# Side-chain changes in a nanobody against a bacterial DUF6429 protein

The nanobody covered a surface of a bacterial DUF6429 domain-containing protein formed by glutamate-bearing helices and the loops and strand between them. All structures and outcomes were computed, with a prediction rather than an experiment judging each variant.

Target sequence: MEINTQRIDEAVLALLYLGLHERNRAWKGFDWDAMGRLHEKGFITDPVGKAKSVAFTEEGLQEARRVFELLFSR

Starting nanobody: QVQLQESGGGLVQAGESLRLSCAASGGTDSIGRMGWFRQAPGKEREFVASITVSSGNTYAMDFVKGRFTISRDNSKNTLYLQMNSLKPEDTAVYYCAARLKDDDDGEYPLPYYWGQGTQVTVSS

The predicted pose of the binder on its target:
């Protein structure tokens, strides 16, 4: 079975957006490879570290809102 | 301090191409990411595409995928945006942006450094 990692990353980014708090932060809790790819794409801060949350970059928040609306708006 | 200078904007017809350039100077070894944003009159600045300096990996927003290609010449510290199949909706001021490498903690993204922008106008 071939897995569409782009769709995984979009879904994870949308769920991070659902959990948005403190203006631009979200709790870690998703697959480490997906979180790492989102960081490599420049959408969130480095998920490796002591903090329990990551922050969205400006472009990350824009894309997160877009994919959240794409996946979950009526 | 990183300084960015865009060039290559102009007036073109729909369907034509443009290539934007962004020359970076001042502390360029500390740049971790570069990208393009755009802002049309009366709209929020929107992200277009970015490149990670260390890996060369790129990302482009869906509204430009397949039409715009971001690239970087490491030896010249120059970022490019090749814009093909331009549409009137692409009319905007295009800004080059650079972000320094994240610190070890990665707690907050560092702010972008911005160029002054170059106008792209696509007529139908």
């Amino acid at each position: 079975m071939e897995i569409n990692t782009q769709r995984i990353d979009e879904a994870v980014l949308a769920l991070l957006y659902l959990g948005l708090h403190e203006r631009n932060r979200a709790w870690k809790g998703f697959d480490w490879d997906a979180m790492g790819r989102l960081h490599e794409k420049g959408f969130i801060t480095d998920p490796v570290g002591k903090a329990k949350s990551v922050a969205f970059t400006e472009e990350g928040l824009q894309e997160a809102r877009r994919v959240f609306e794409l996946l979950f708006s009526r | 301090q990183v300084q960015l200078q865009e060039s290559g904007g102009g007036l073109v017809q729909a369907g034509e191409s443009l290539r934007l350039s962004c020359a970076a100077s001042g502390g360029t070894d500390s740049i971790g990411r570069m990208g393009w944003f755009r802002q049309a009159p009366g709209k929020e600045r929107e992200f277009v595409a970015s490149i990670t300096v260390s890996s060369g990996n790129t990302y482009a927003m869906d509204f430009v995928k397949g039409r715009f290609t971001i690239s970087r010449d490491n030896s010249k510290n120059t970022l490019y945006l090749q814009m093909n199949s331009l549409k009137p909706e692409d009319t905007a001021v295009y800004y080059c942006a650079a972000r320094l490498k994240d610190d070890d903690d990665g707690e907050y993204p560092l702010p972008y450094y911005w160029g002054q922008g170059t106008q792209v106008t696509v007529s139908s």

Numbering is sequential along each chain, and residues belong to the nanobody unless marked as the target's. Each variant was made from, and compared with, the working design, the best obtained up to that point.

## Changes at Tyr59, Asp102, Tyr108 and Tyr112

Aspartate in place of Tyr59, valine in place of Asp102 and arginine in place of both Tyr108 and Tyr112 were predicted to destabilize the complex greatly. Tyr59 had contacted target Lys41, Phe43 and Glu63, Tyr108 target Arg25, and Tyr112 target Glu59, while Asp102 had grazed target His39. No reliable pose emerged, and no single change could be blamed.

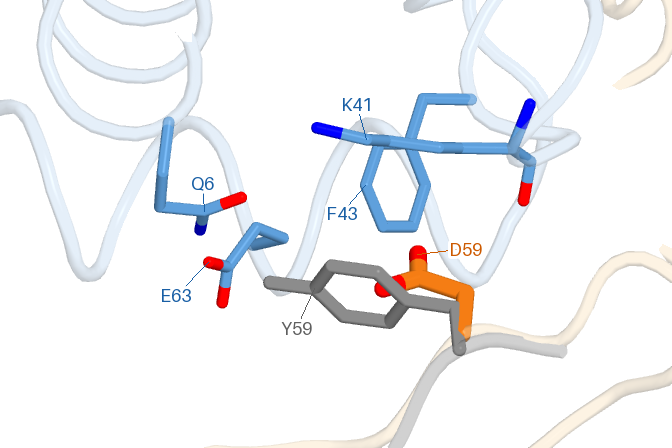
Aspartate (orange) in place of Tyr59 (gray) is overlaid on the earlier pose, with target Lys41, Phe43 and Glu63 in blue. In every panel, a dashed line is a polar contact in that particular model; a bond that most other predictions lack is treated as absent in the text.

## Lysine in place of Ser50

Lysine in place of Ser50 was strongly disfavored by the calculation. This CDR2 serine had only brushed target Lys41, yet the variant could not be placed confidently, suggesting little room for a long, charged side chain.

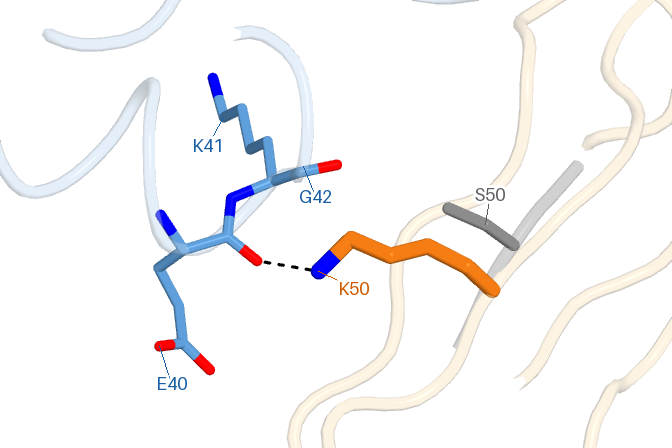
Lysine in place of Ser50 appears with target Glu40, Lys41 and Gly42.

## Arginine in place of Tyr59

With arginine in place of Tyr59, the modelled interaction became much weaker. The CDR2 tyrosine had rested against target Lys41 and Phe43 and hydrogen-bonded to target Glu63. Arginine gave no dependable pose, perhaps because this patch suited a ring better than a positive charge.

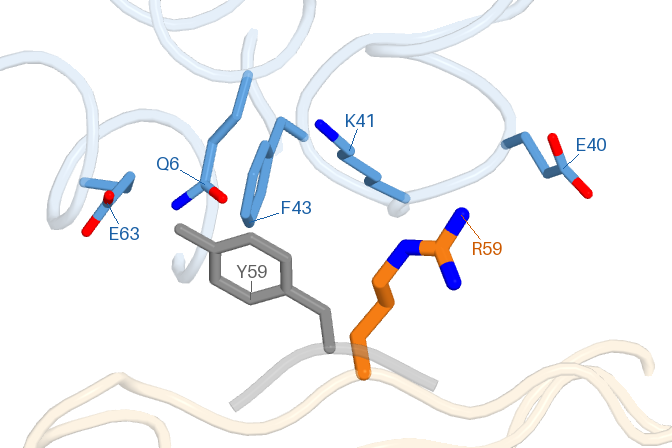
Arginine in place of Tyr59 appears with target Lys41, Phe43 and Glu63.

## Asparagine in place of Gly106

Asparagine in place of Gly106 was predicted to stabilize the complex and was kept. Either residue at this CDR3 position merely grazed target Thr45, suggesting an indirect benefit. Elsewhere, Arg33 gained a hydrogen bond to the backbone of target Lys41, and Asp62 lost its salt bridge with target Arg66.

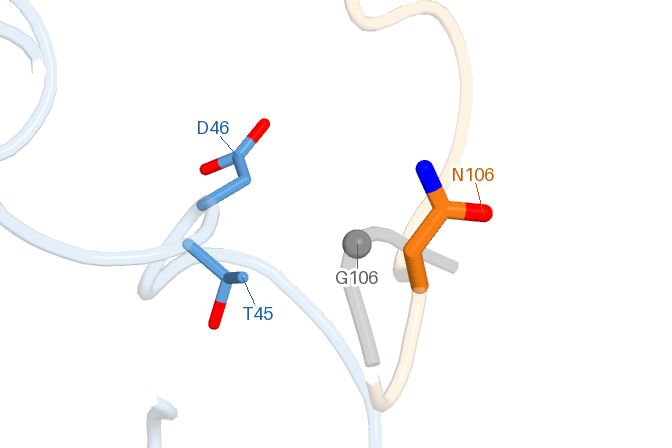
Asparagine in place of Gly106 appears with target Thr45 and Asp46.

## Isoleucine in place of Leu110

Isoleucine in place of Leu110, in CDR3, was inferior by the score. Leucine had made no lasting contact, and isoleucine scarcely reached target Thr45. Phe47 and Asp102 gained contacts, but hydrogen bonds lost from Ser55 to target Glu40 and from Tyr59 to target Glu63 may have outweighed them.

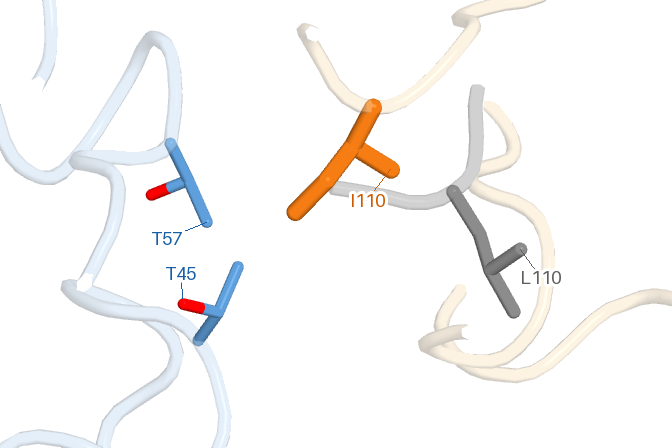
Isoleucine in place of Leu110 appears with target Thr45 and Thr57.

## Isoleucine in place of Pro111

Isoleucine in place of Pro111 strengthened the modelled interaction and entered the working design. Neither residue contacted the target consistently. Glu44 gained a salt bridge with target Arg65, Phe47 settled against target Phe43 and Asp102 against target Thr45, while Phe37, Thr52 and Ser55 lost contacts. Removing proline's constraint may have let CDR3 shift, since Leu110 now lay against target Thr45 and Thr57, as Pro109 originally had.

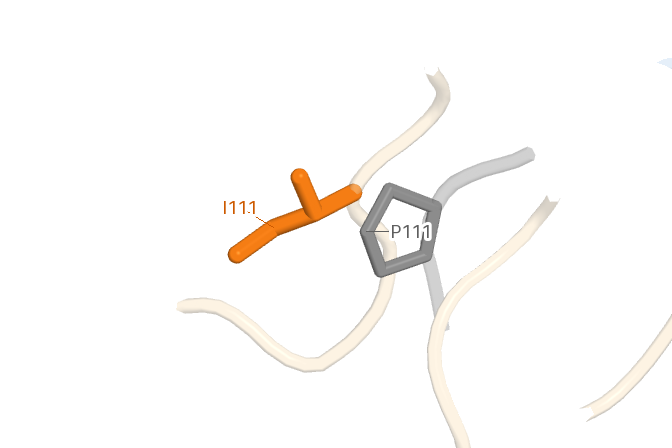
Isoleucine in place of Pro111 appears with no target residue nearby.

## Glutamine in place of Asp102

Glutamine in place of Asp102 left the modelled interaction essentially unchanged and was not kept. Both CDR3 residues leaned on target Thr45, so the charge seemed dispensable. Glu44 lost its salt bridge without evident cost.

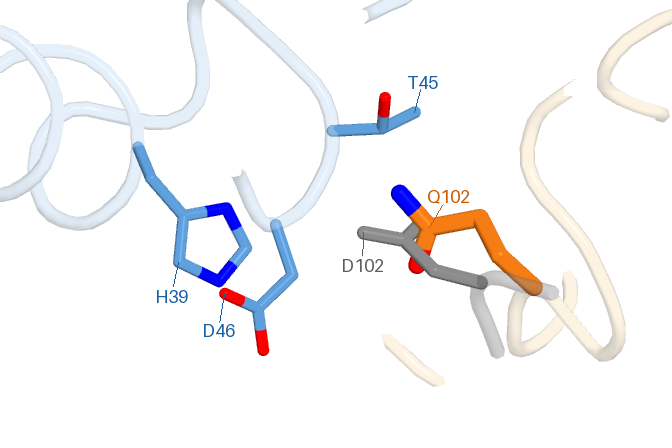
Glutamine in place of Asp102 appears with target His39, Thr45 and Asp46.

## Isoleucine in place of Asp104

The calculation was indifferent to isoleucine in place of Asp104, and aspartate stayed. It had only skimmed target Val48 and Gly49 from CDR3, and isoleucine made no persistent contact.

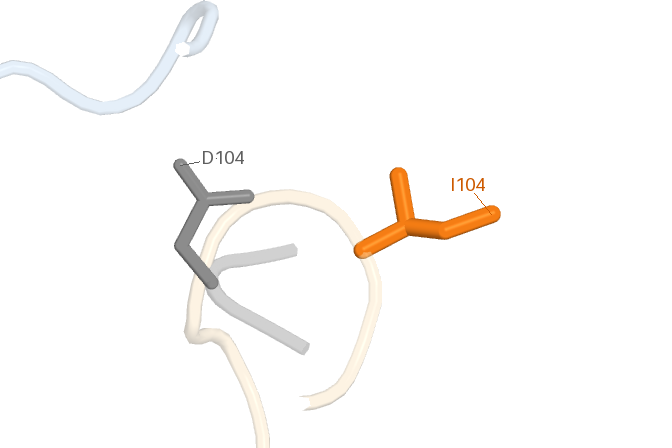
Isoleucine in place of Asp104 appears with the old binder overlaid on the new pose and no target residue nearby.

## Changes at Arg33, Ser50, Leu110 and Tyr112

Threonine in place of Arg33, arginine in place of Ser50, tyrosine in place of Leu110 and tryptophan in place of Tyr112 were expected to hurt severely. Arg33 had hydrogen-bonded to the backbone of target Glu40 and Lys41, and Tyr112 to target Glu58 and Glu59. The changes also risked crowding position 50 and disturbing the packing at 110, but no trustworthy pose resulted and their effects were inseparable.

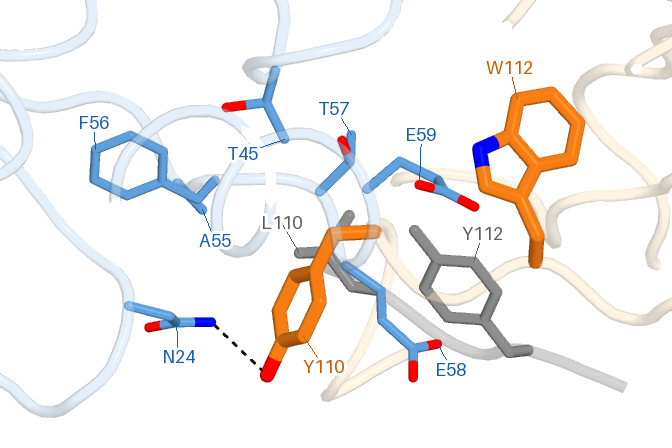
Tyrosine in place of Leu110 and tryptophan in place of Tyr112 appear with target Thr45, Thr57, Glu58 and Glu59.

## Leucine in place of Ser50

Leucine in place of Ser50 was far inferior by the score. Whereas serine hardly met target Lys41, leucine pressed against target Lys41, Gly42 and Glu59, and a hydrogen bond from Arg33 moved along the target backbone from Lys41 to His39. As with lysine, the added bulk probably crowded the interface.

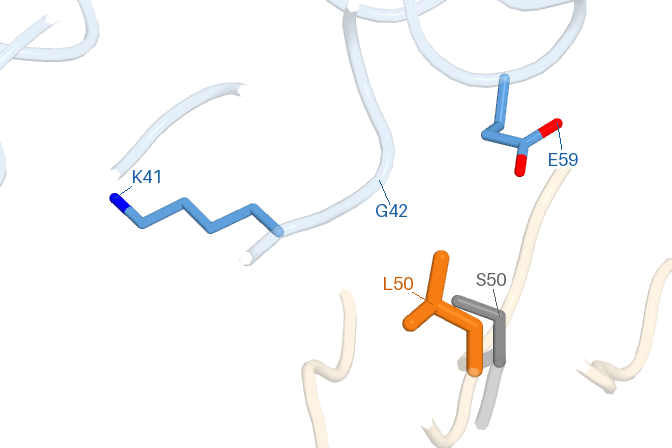
Leucine in place of Ser50 appears with target Lys41, Gly42 and Glu59.

## Glycine in place of Leu110

Glycine in place of Leu110 weakened the modelled interaction. Packing against target Thr45 and Thr57 disappeared with the side chain, and new contacts from Asn106 to target Thr45 and Asp46 apparently did not compensate.

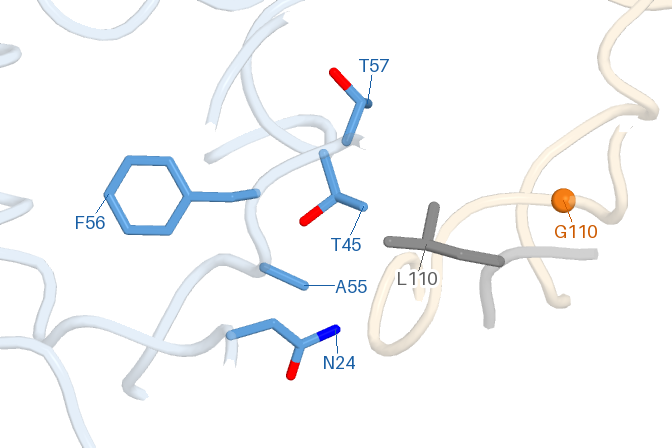
Glycine in place of Leu110 appears with target Thr45, Ala55 and Thr57.

## Changes at Ser50, Asp104, Pro109 and Tyr112

Phenylalanine in place of each of Ser50, Asp104 and Tyr112, with glycine in place of Pro109, was heavily disfavored by the calculation. No credible pose remained. Asp104 and Pro109 had made little or no contact, so bulk at 50 and loss of the Tyr112 hydroxyl were plausible causes, though neither was isolated.

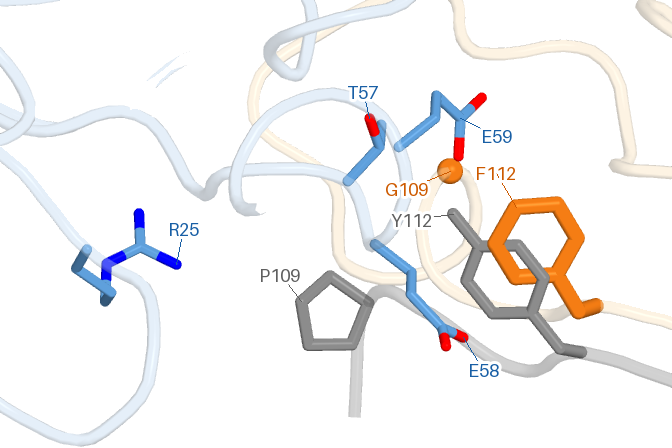
Phenylalanine in place of Tyr112 and glycine in place of Pro109 appear with target Arg25, Thr57, Glu58 and Glu59.

## Changes at Arg33, Tyr59, Asp104 and Leu110

Lysine in place of Arg33, phenylalanine in place of Tyr59, leucine in place of Asp104 and isoleucine in place of Leu110 were predicted to destabilize the complex severely. Lysine retained arginine's hydrogen bond to the target backbone at Glu40 but not Lys41. Phenylalanine preserved tyrosine's packing, Leu104 reached target Asp46, and Ile110 added target Ala55. These modest differences did not explain so large a loss.

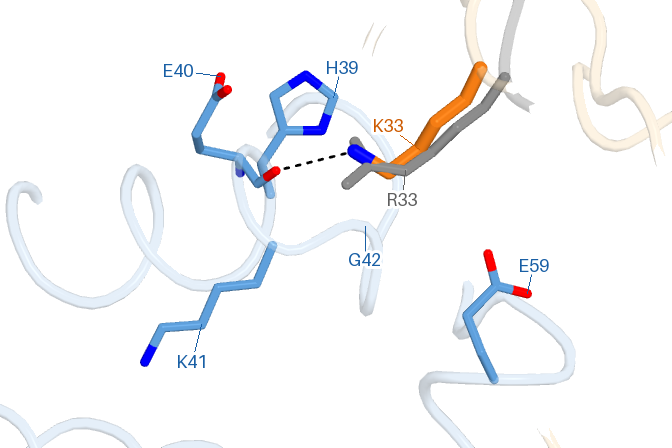
Lysine in place of Arg33 appears with target Glu40, Lys41 and Gly42.

## Tyrosine in place of Arg33

Tyrosine in place of Arg33, in CDR1, made the modelled interaction far weaker. It still lay against target Gly42 but hydrogen-bonded to target His39 instead of the backbone of target Glu40 and Lys41. Although Thr52, Ser55 and Arg99 gained hydrogen bonds, arginine's charged guanidinium probably suited the carbonyls at this helix end better.

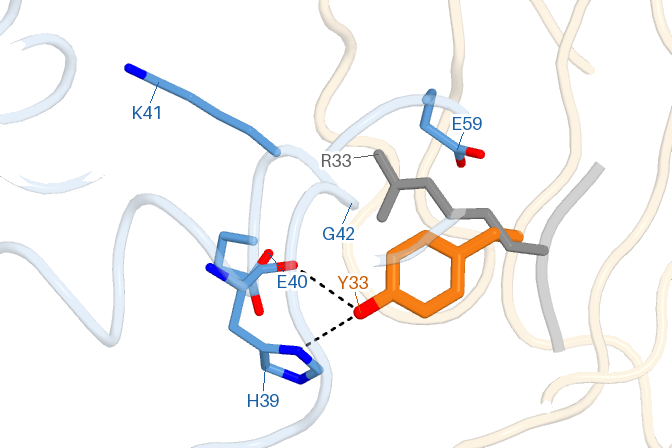
Tyrosine in place of Arg33 appears with target His39, Glu40, Lys41 and Gly42.

## Glutamate in place of Tyr112

Glutamate in place of Tyr112 was expected to hurt greatly. The CDR3 tyrosine had packed against target Glu58 and hydrogen-bonded to its backbone and to target Glu59. The variant had no reliable pose, plausibly reflecting both the missing ring and repulsion between acids.

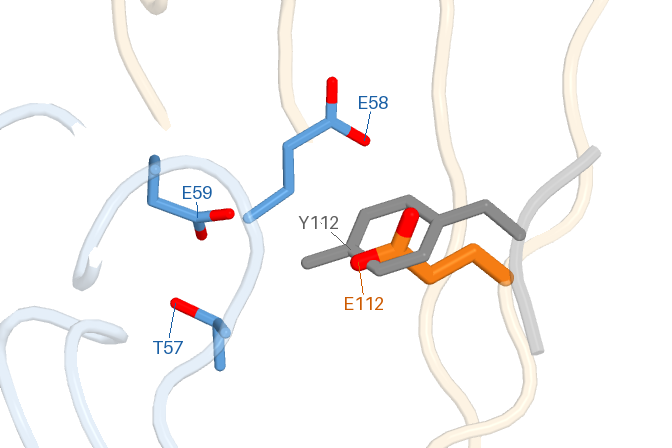
Glutamate in place of Tyr112 appears with target Thr57, Glu58 and Glu59.

## Changes at Thr52, Ser55, Leu100 and Leu110

Arginine in place of Thr52, glycine in place of Ser55, asparagine in place of Leu100 and isoleucine in place of Leu110 were favored by the calculation and carried forward together. Only position 110 contacted the target consistently, at Thr45 and Thr57 both before and after. Arg99 gained a hydrogen bond to the backbone of target Gly42. No single change could be credited, and Ile110 alone had been disfavored in an earlier background.

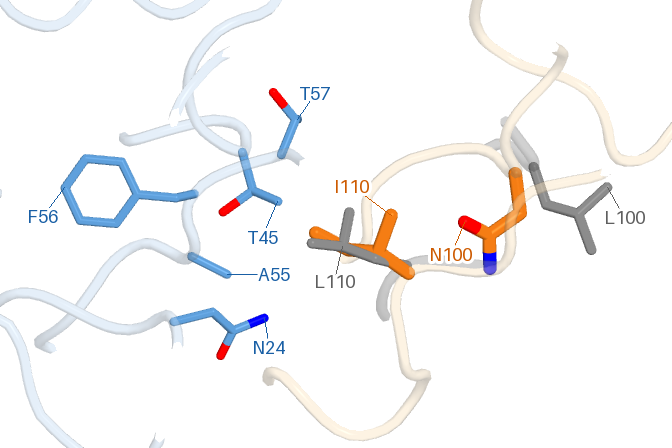
Isoleucine in place of Leu110 and asparagine in place of Leu100 appear with target Thr45, Ala55 and Thr57.

## Serine in place of Tyr112

Serine in place of Tyr112 was greatly inferior by the score. The contacts with target Glu58 and Glu59 vanished, suggesting that a hydroxyl was insufficient without the ring's reach and packing.

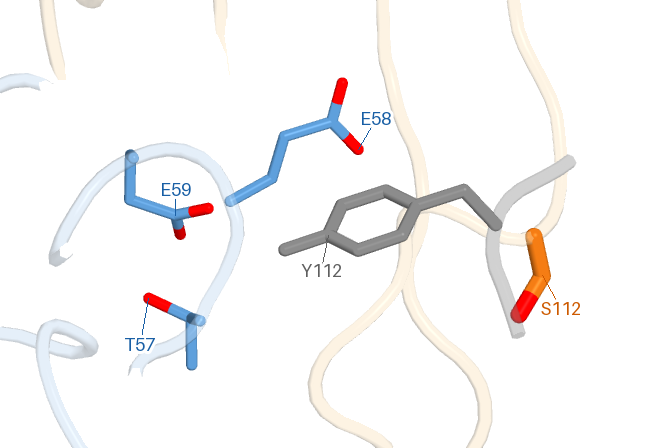
Serine in place of Tyr112 appears with target Thr57, Glu58 and Glu59.

## Serine in place of Asp29

Serine in place of Asp29 was predicted to be roughly neutral and was not adopted. Neither residue at this CDR1 position engaged the target steadily.

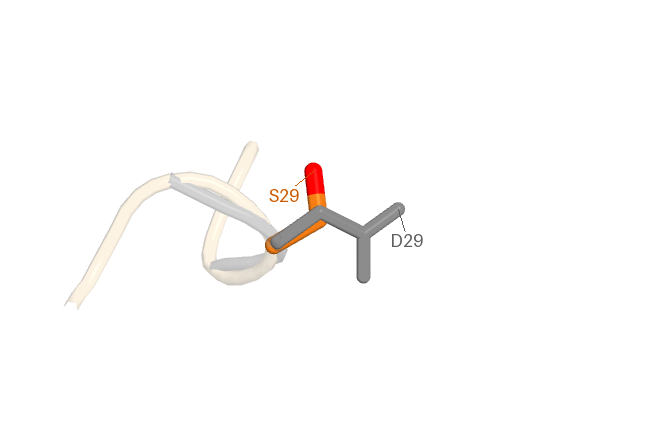
Serine in place of Asp29 appears with no target residue nearby.

## Leucine in place of Asp105

With leucine in place of Asp105, the modelled interaction stayed about the same, and aspartate was retained. This CDR3 position lacked lasting target contacts in either form.

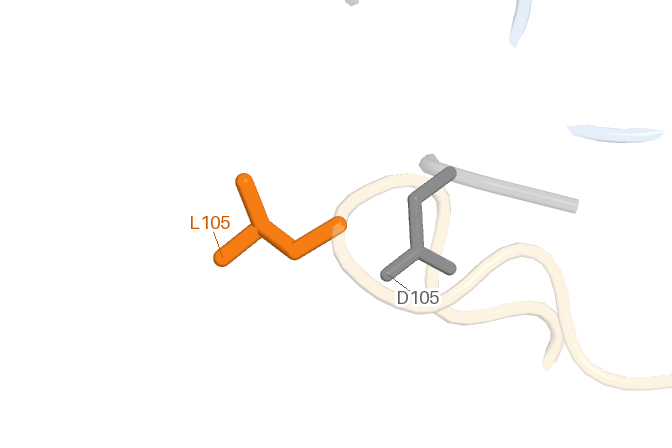
Leucine in place of Asp105 appears with the old binder overlaid on the new pose and no target residue nearby.

## The final design and what the predictions favored

The best design carried Arg52, Gly55, Asn100, Asn106, Ile110 and Ile111. It was far superior to the start by the score, and its interface was predicted with moderate confidence.

Final nanobody: QVQLQESGGGLVQAGESLRLSCAASGGTDSIGRMGWFRQAPGKEREFVASIRVSGGNTYAMDFVKGRFTISRDNSKNTLYLQMNSLKPEDTAVYYCAARNKDDDDNEYPIIYYWGQGTQVTVSS

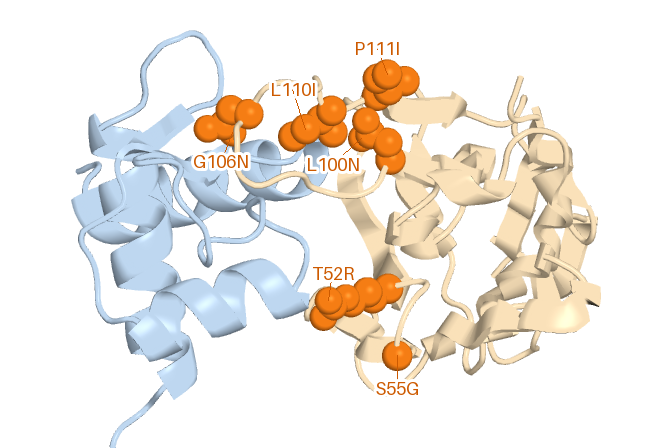
The final complex shows the target in pale blue, the binder in pale orange and the changed side chains as orange spheres.

The predictions favored arginine at 33 to meet the target backbone around Glu40, tyrosine at 59 against target Lys41 and Phe43, and tyrosine at 112 against target Glu58 and Glu59. They also favored a branched aliphatic residue at 110 over target Thr45 and Thr57, with Asn106 and Ile111 probably shaping the loop. Arg99, salt-bridged to target Glu59, and framework Phe37, Arg45 and Phe47 contributed contacts but were never varied.

The changes to avoid, by the calculation, were bulk at 50, loss of the side chain at 110, replacement of Arg33, and removal of the rings at 59 and 112, even for a positive charge at 59 near a target glutamate.